The target is a DUF424 family protein from Thermoplasmata.

Target sequence: MSGTFYFKEHKHPKETLFAICDSEILGETFRDGDIRITVEESFYGGDLIEEVDLRSVIGSFTIINIVGNRAVDLAIEEGIIDPECVIVIGGVKHAQAVTL

Starting antibody Fv, numbered sequentially along each chain: VH: DVQLQESGPSLVKPSQTLSLTCSVTGDSIAFHDWSWIRKFPGNRLEYMGYVLVGVGTIYNPSLKSRISITRDTSKNQYYLDLNSVTTEDTATYYCANRQAEYWGQGTLVTVSA VL: DIVLTQSPATLSVTPGNSVSLSCRASQSVGKRLHWYQQKSHESPRLLIKFASKLLSGIPSRFSGSGSGTDFTLSINSVETEDFGMYFCQQDYRFPYTFGGGTKLEIK

All structures and effects on binding described here are computed predictions, not measurements.

Engineered into the starting design, light-chain R32→K/K53→R is predicted to tighten binding. In CDR-L1, the shorter lysine keeps the hydrogen bond to the backbone of target V86 but loses that to E84. In CDR-L2, the arginine exchanges a salt bridge with target E84 for one with D82, while resting against E84. Heavy-chain S28 also loses contact with target H12. Arginine's broader charged group may suit this acidic patch, but neither change is tested alone. Both enter the parent sequence, against which the next variant is compared.

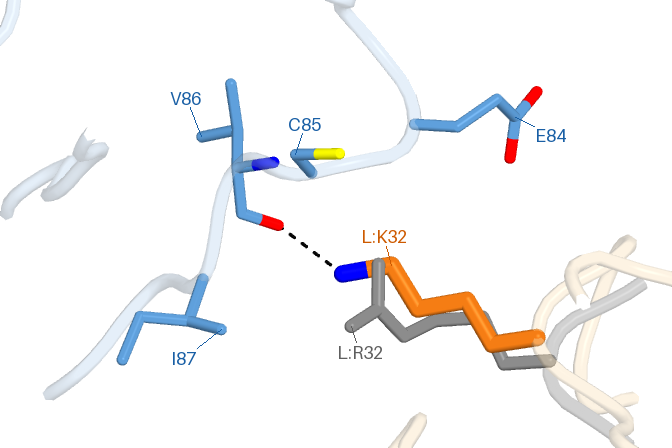
Light-chain R32→K, with the old side chain in gray, the new one in orange and target E84, C85, V86 and I87 in blue. Each close-up shows one of several predicted models, with close polar atoms joined by dashes; the text follows the consensus of the predictions, so the two can differ.

Variant heavy-chain V53→Y gives a large loss in predicted affinity. This CDR-H2 residue still contacts target F43 and adds a backbone hydrogen bond to N65. However, heavy-chain F31 loses target H10, and heavy-chain H32 loses target E15 and I63. The bulky ring may displace the neighboring CDR-H1, and new contacts elsewhere with target I87 and I89 do not compensate.

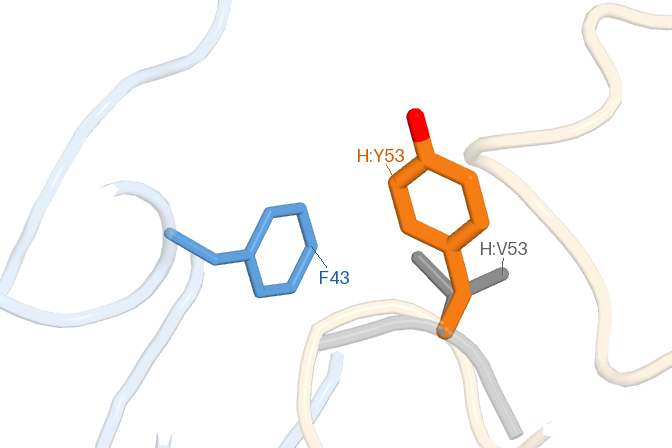
Heavy-chain V53→Y beside target F43.

For heavy-chain F31→I/D33→N, the prediction is weakened binding relative to the parent sequence. In CDR-H1, the phenylalanine spans target H10, H12, E15, L17 and I63. Isoleucine gives up the histidines, although it gains a backbone hydrogen bond to target Q96. The aspartate's hydrogen bond to Q96 disappears, with asparagine only grazing target H94 and Q96. Either the smaller nonpolar surface or the lost polar contact could be responsible.

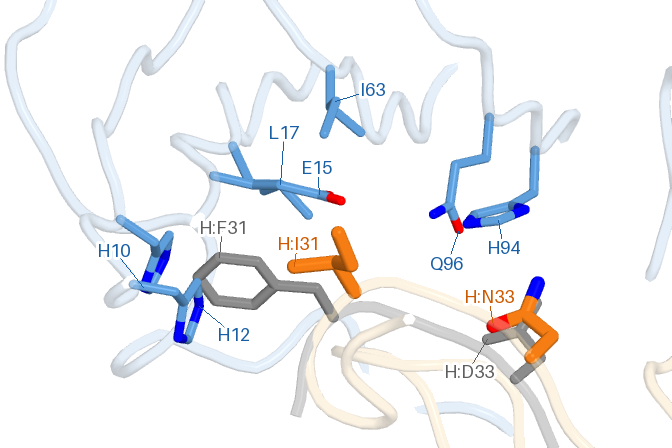
Heavy-chain F31→I/D33→N with target H10, H12, E15, L17, I63, H94 and Q96.

Heavy-chain L52→I sends predicted binding sharply downward. The CDR-H2 leucine lies against target I87 and H94, whereas isoleucine retains only H94. Elsewhere, heavy-chain H32 loses its hydrogen bond to target E15, and light-chain R53 gains a salt bridge with target E84. Since size and hydrophobicity hardly differ, shape probably matters: branching next to the backbone seems a poor fit here.

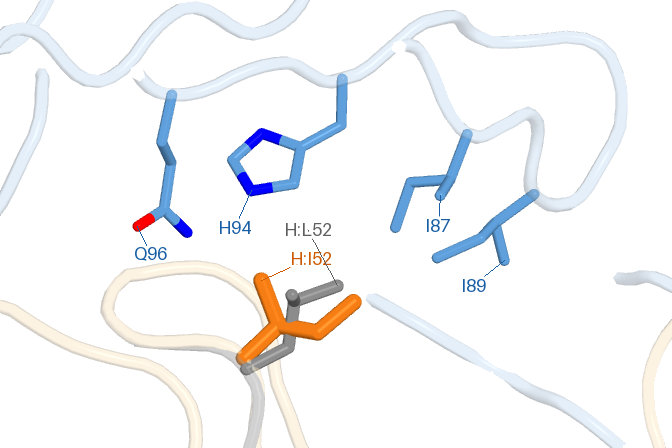
Heavy-chain L52→I with target I87, I89, H94 and Q96.

With light-chain R53→Y, predicted binding goes down. The salt bridge to target D82 and the contact with E84 vanish, and tyrosine finds no stable partner. Light-chain F50 also loses target C85, and heavy-chain L52 loses target I87. A neutral ring appears unable to replace a positive charge beside these carboxylates.

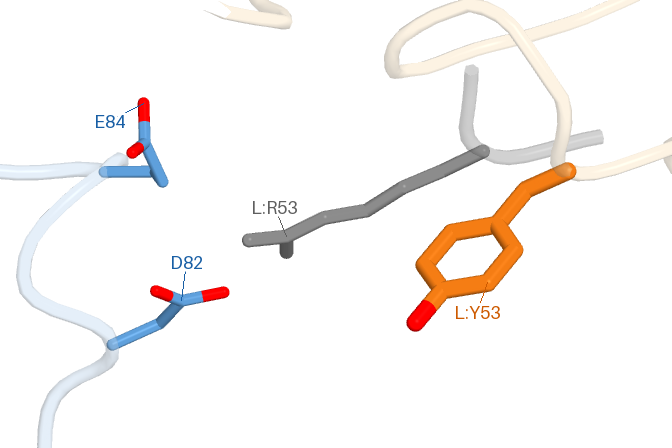
Light-chain R53→Y with target D82 and E84.

Introduced into the parent sequence, heavy-chain H32→Y is predicted to roughly preserve binding. Tyrosine maintains this CDR-H1 position's contact with target I63 but drops the hydrogen bond to E15. That bond may contribute little, or the larger ring may offset its loss. The change is not carried forward.

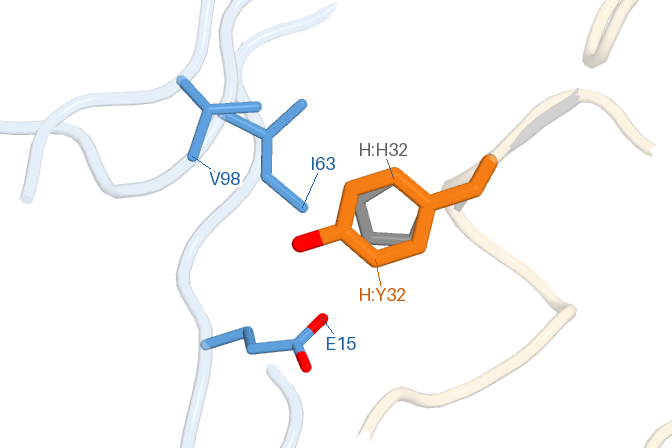
Heavy-chain H32→Y with target E15, I63 and V98.

Variant heavy-chain F31→S shows a large predicted affinity loss. Serine reaches only target I63, leaving H10, H12, E15 and L17 without the ring that covered them. The adjacent heavy-chain H32 loses target E15 and I63 as well. Contacts gained elsewhere with target I87, I89 and H94 do not make up the difference, suggesting that the phenylalanine anchors CDR-H1.

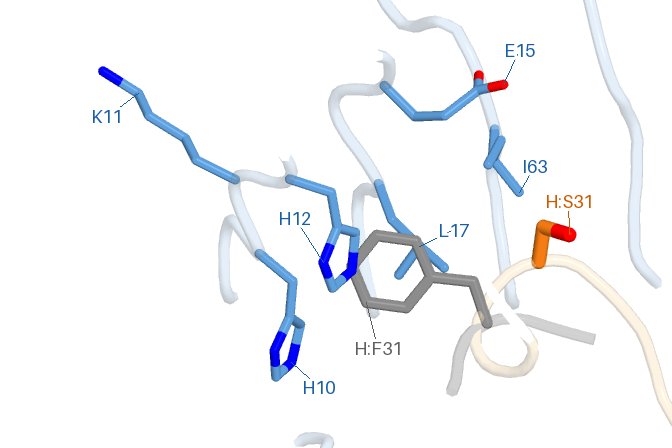
Heavy-chain F31→S with target H10, K11, H12, E15, L17 and I63.

For heavy-chain V53→Y/I58→L, computed binding is greatly weakened relative to the parent sequence. The original CDR-H2 residues contact target F43 and I35, respectively. The variant cannot be placed reliably on the target, so its contacts offer no explanation. The tyrosine is already unfavorable alone, and the leucine's effect remains unresolved.

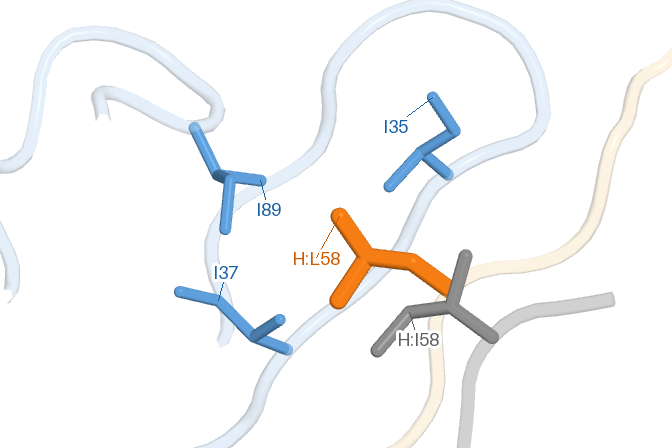
Heavy-chain I58→L with target I35, I37 and I89.

Heavy-chain V53→M shifts predicted binding downward. Like tyrosine, methionine keeps the contact with target F43 and adds a backbone hydrogen bond to N65. Again, heavy-chain F31 loses target H10 and heavy-chain H32 loses its bond to target E15. The site seems to prefer a compact residue, with flexible methionine less disruptive than a rigid ring.

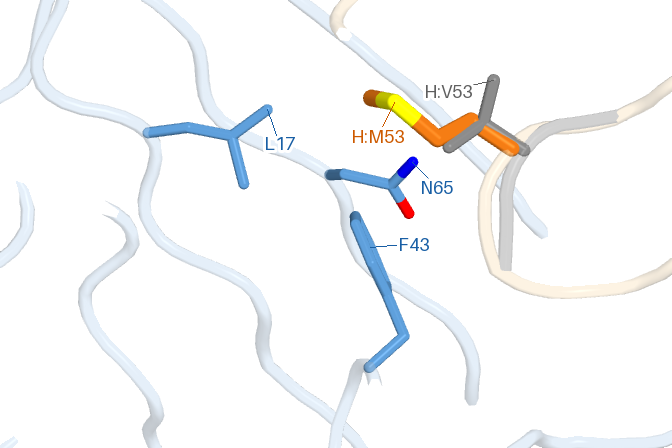
Heavy-chain V53→M with target L17, F43 and N65.

With light-chain K32→I, modelled binding falls. Lysine donates a hydrogen bond to the backbone of target V86, whereas isoleucine has no side-chain donor and merely brushes target E84. Heavy-chain V53 gains a backbone hydrogen bond to target N65, but this apparently cannot replace the lysine's long polar reach.

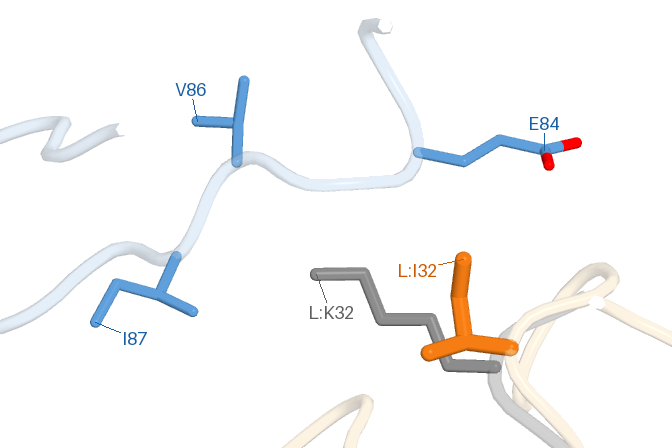
Light-chain K32→I with target E84, V86 and I87.

Built into the parent sequence, heavy-chain V55→I/R98→E is predicted to loosen binding greatly. In CDR-H2, isoleucine keeps valine's contacts with target I37 and Y44 and its backbone pairing with T38, and adds H94. In CDR-H3, arginine only skims target I87 and Q96, and glutamate makes no lasting contact. Heavy-chain H32 loses its bond to target E15. These modest differences do not explain so large an effect. Charge reversal near an acidic target could contribute, but the two changes are not separated.

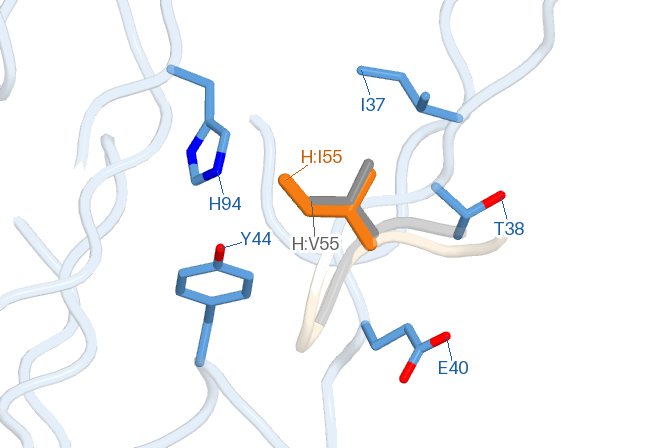
Heavy-chain V55→I with target I37, T38, E40, Y44 and H94.

Variant heavy-chain D33→N/I58→V produces a large loss in predicted affinity. Both positions keep their partners: asparagine hydrogen-bonds to target Q96 and valine touches target I35. Elsewhere, CDR-H1 loses contacts with target H10, E15 and I63, while the heavy chain gains others with target N65 and I87. Removing a charge or a methyl group may shift the fit, but the contacts do not establish which matters.

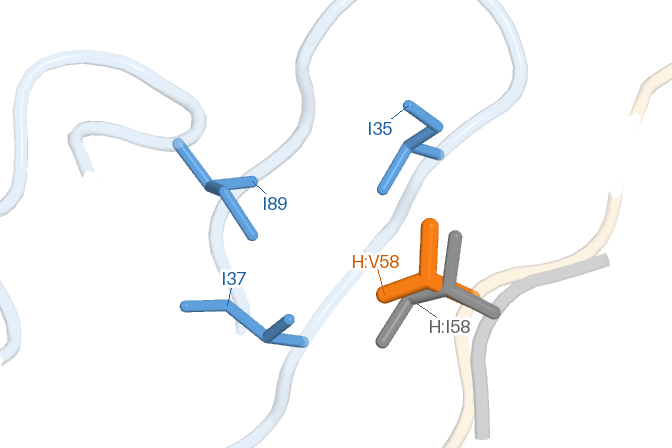
Heavy-chain I58→V with target I35, I37 and I89.

For heavy-chain S28→H, the prediction is improved binding relative to the parent sequence. This CDR-H1 serine makes a backbone hydrogen bond to target E15, whereas histidine lies against target H12. The imidazole ring plausibly supplies contact surface that the small serine lacks. The change joins the parent sequence.

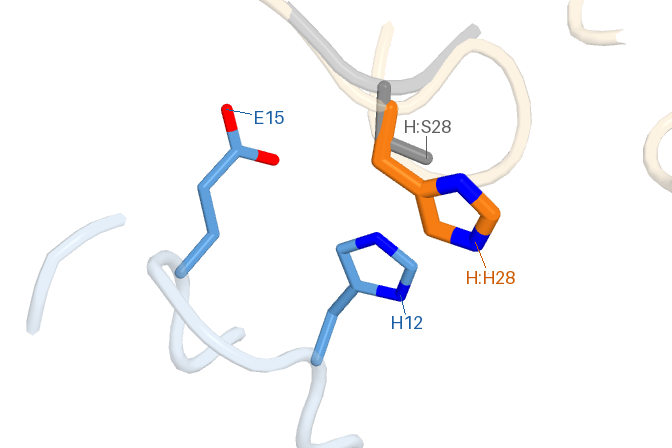
Heavy-chain S28→H with target H12 and E15.

Heavy-chain V55→L moves predicted binding upward. Leucine preserves the backbone pairing with target T38 and the contacts with I37 and Y44, and extends to V39, V67 and H94. The longer side chain appears to fill a largely hydrophobic pocket that valine occupies only partly. This change is also retained.

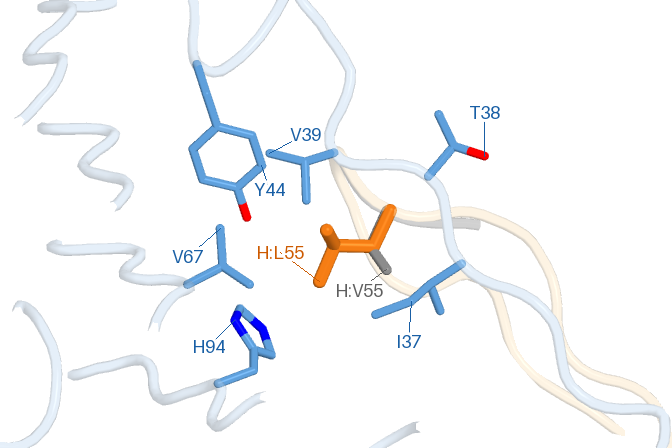
Heavy-chain V55→L with target I37, T38, V39, Y44, V67 and H94.

With heavy-chain F31→V/L55→R, predicted binding drops steeply. The variant has no reliable modelled placement, so only the former contacts can be interpreted. Valine replaces a ring spanning target H10, K11, H12, E15, L17 and I63, while arginine puts a charge where leucine sits among target I37, V39, Y44, V67 and H94. Either could be damaging, and neither is kept.

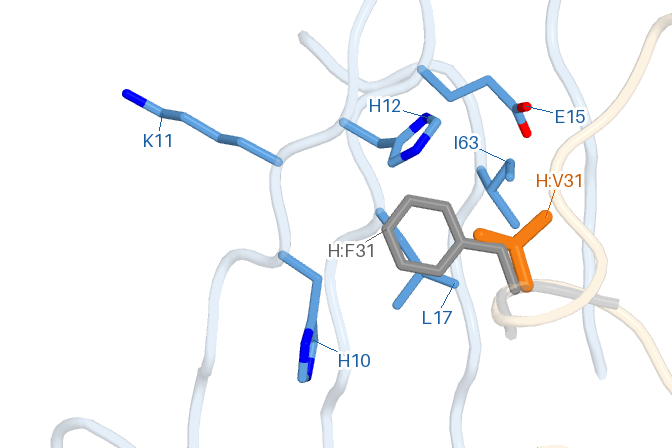
Heavy-chain F31→V, overlaid on the pose of the parent sequence, with target H10, K11, H12, E15, L17 and I63.

The best design combines heavy-chain S28→H/V55→L with light-chain R32→K/K53→R. Its predicted binding is far better than that of the starting design, and its interface is modelled with confidence.

Final sequence: VH: DVQLQESGPSLVKPSQTLSLTCSVTGDHIAFHDWSWIRKFPGNRLEYMGYVLVGLGTIYNPSLKSRISITRDTSKNQYYLDLNSVTTEDTATYYCANRQAEYWGQGTLVTVSA VL: DIVLTQSPATLSVTPGNSVSLSCRASQSVGKKLHWYQQKSHESPRLLIKFASRLLSGIPSRFSGSGSGTDFTLSINSVETEDFGMYFCQQDYRFPYTFGGGTKLEIK

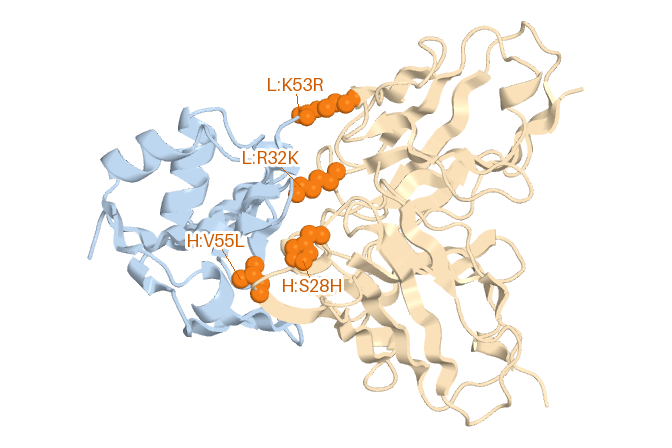
The final complex, with the target in pale blue, the binder in pale orange and the side chains that differ from the start as orange spheres.

The predictions favor closely fitted nonpolar side chains on the heavy chain. In CDR-H1, aromatic F31 covers the target patch around H10, H12, L17 and I63, and heavy-chain H28 adds a ring against target H12. Heavy-chain position 32 accepts histidine or tyrosine. In CDR-H2, the preferred residues are leucine at 52 against target I87 and H94, compact valine at 53 against target F43, and leucine at 55 in the pocket lined by target I37, V39, Y44 and V67. Heavy-chain G54 and L55 also pair backbone to backbone with target E40 and T38.

On the light chain, the predictions favor long, positively charged donors, with K32 facing the backbone of target E84 and V86, and R53 facing target D82. They disfavor isoleucine and tyrosine at these respective sites, as well as a small residue at heavy-chain 31, β-branching at heavy-chain 52 and added bulk at heavy-chain 53. Keeping heavy-chain D33, I58 and R98 and avoiding charge at heavy-chain 55 are cautious choices, since the evidence comes only from paired changes.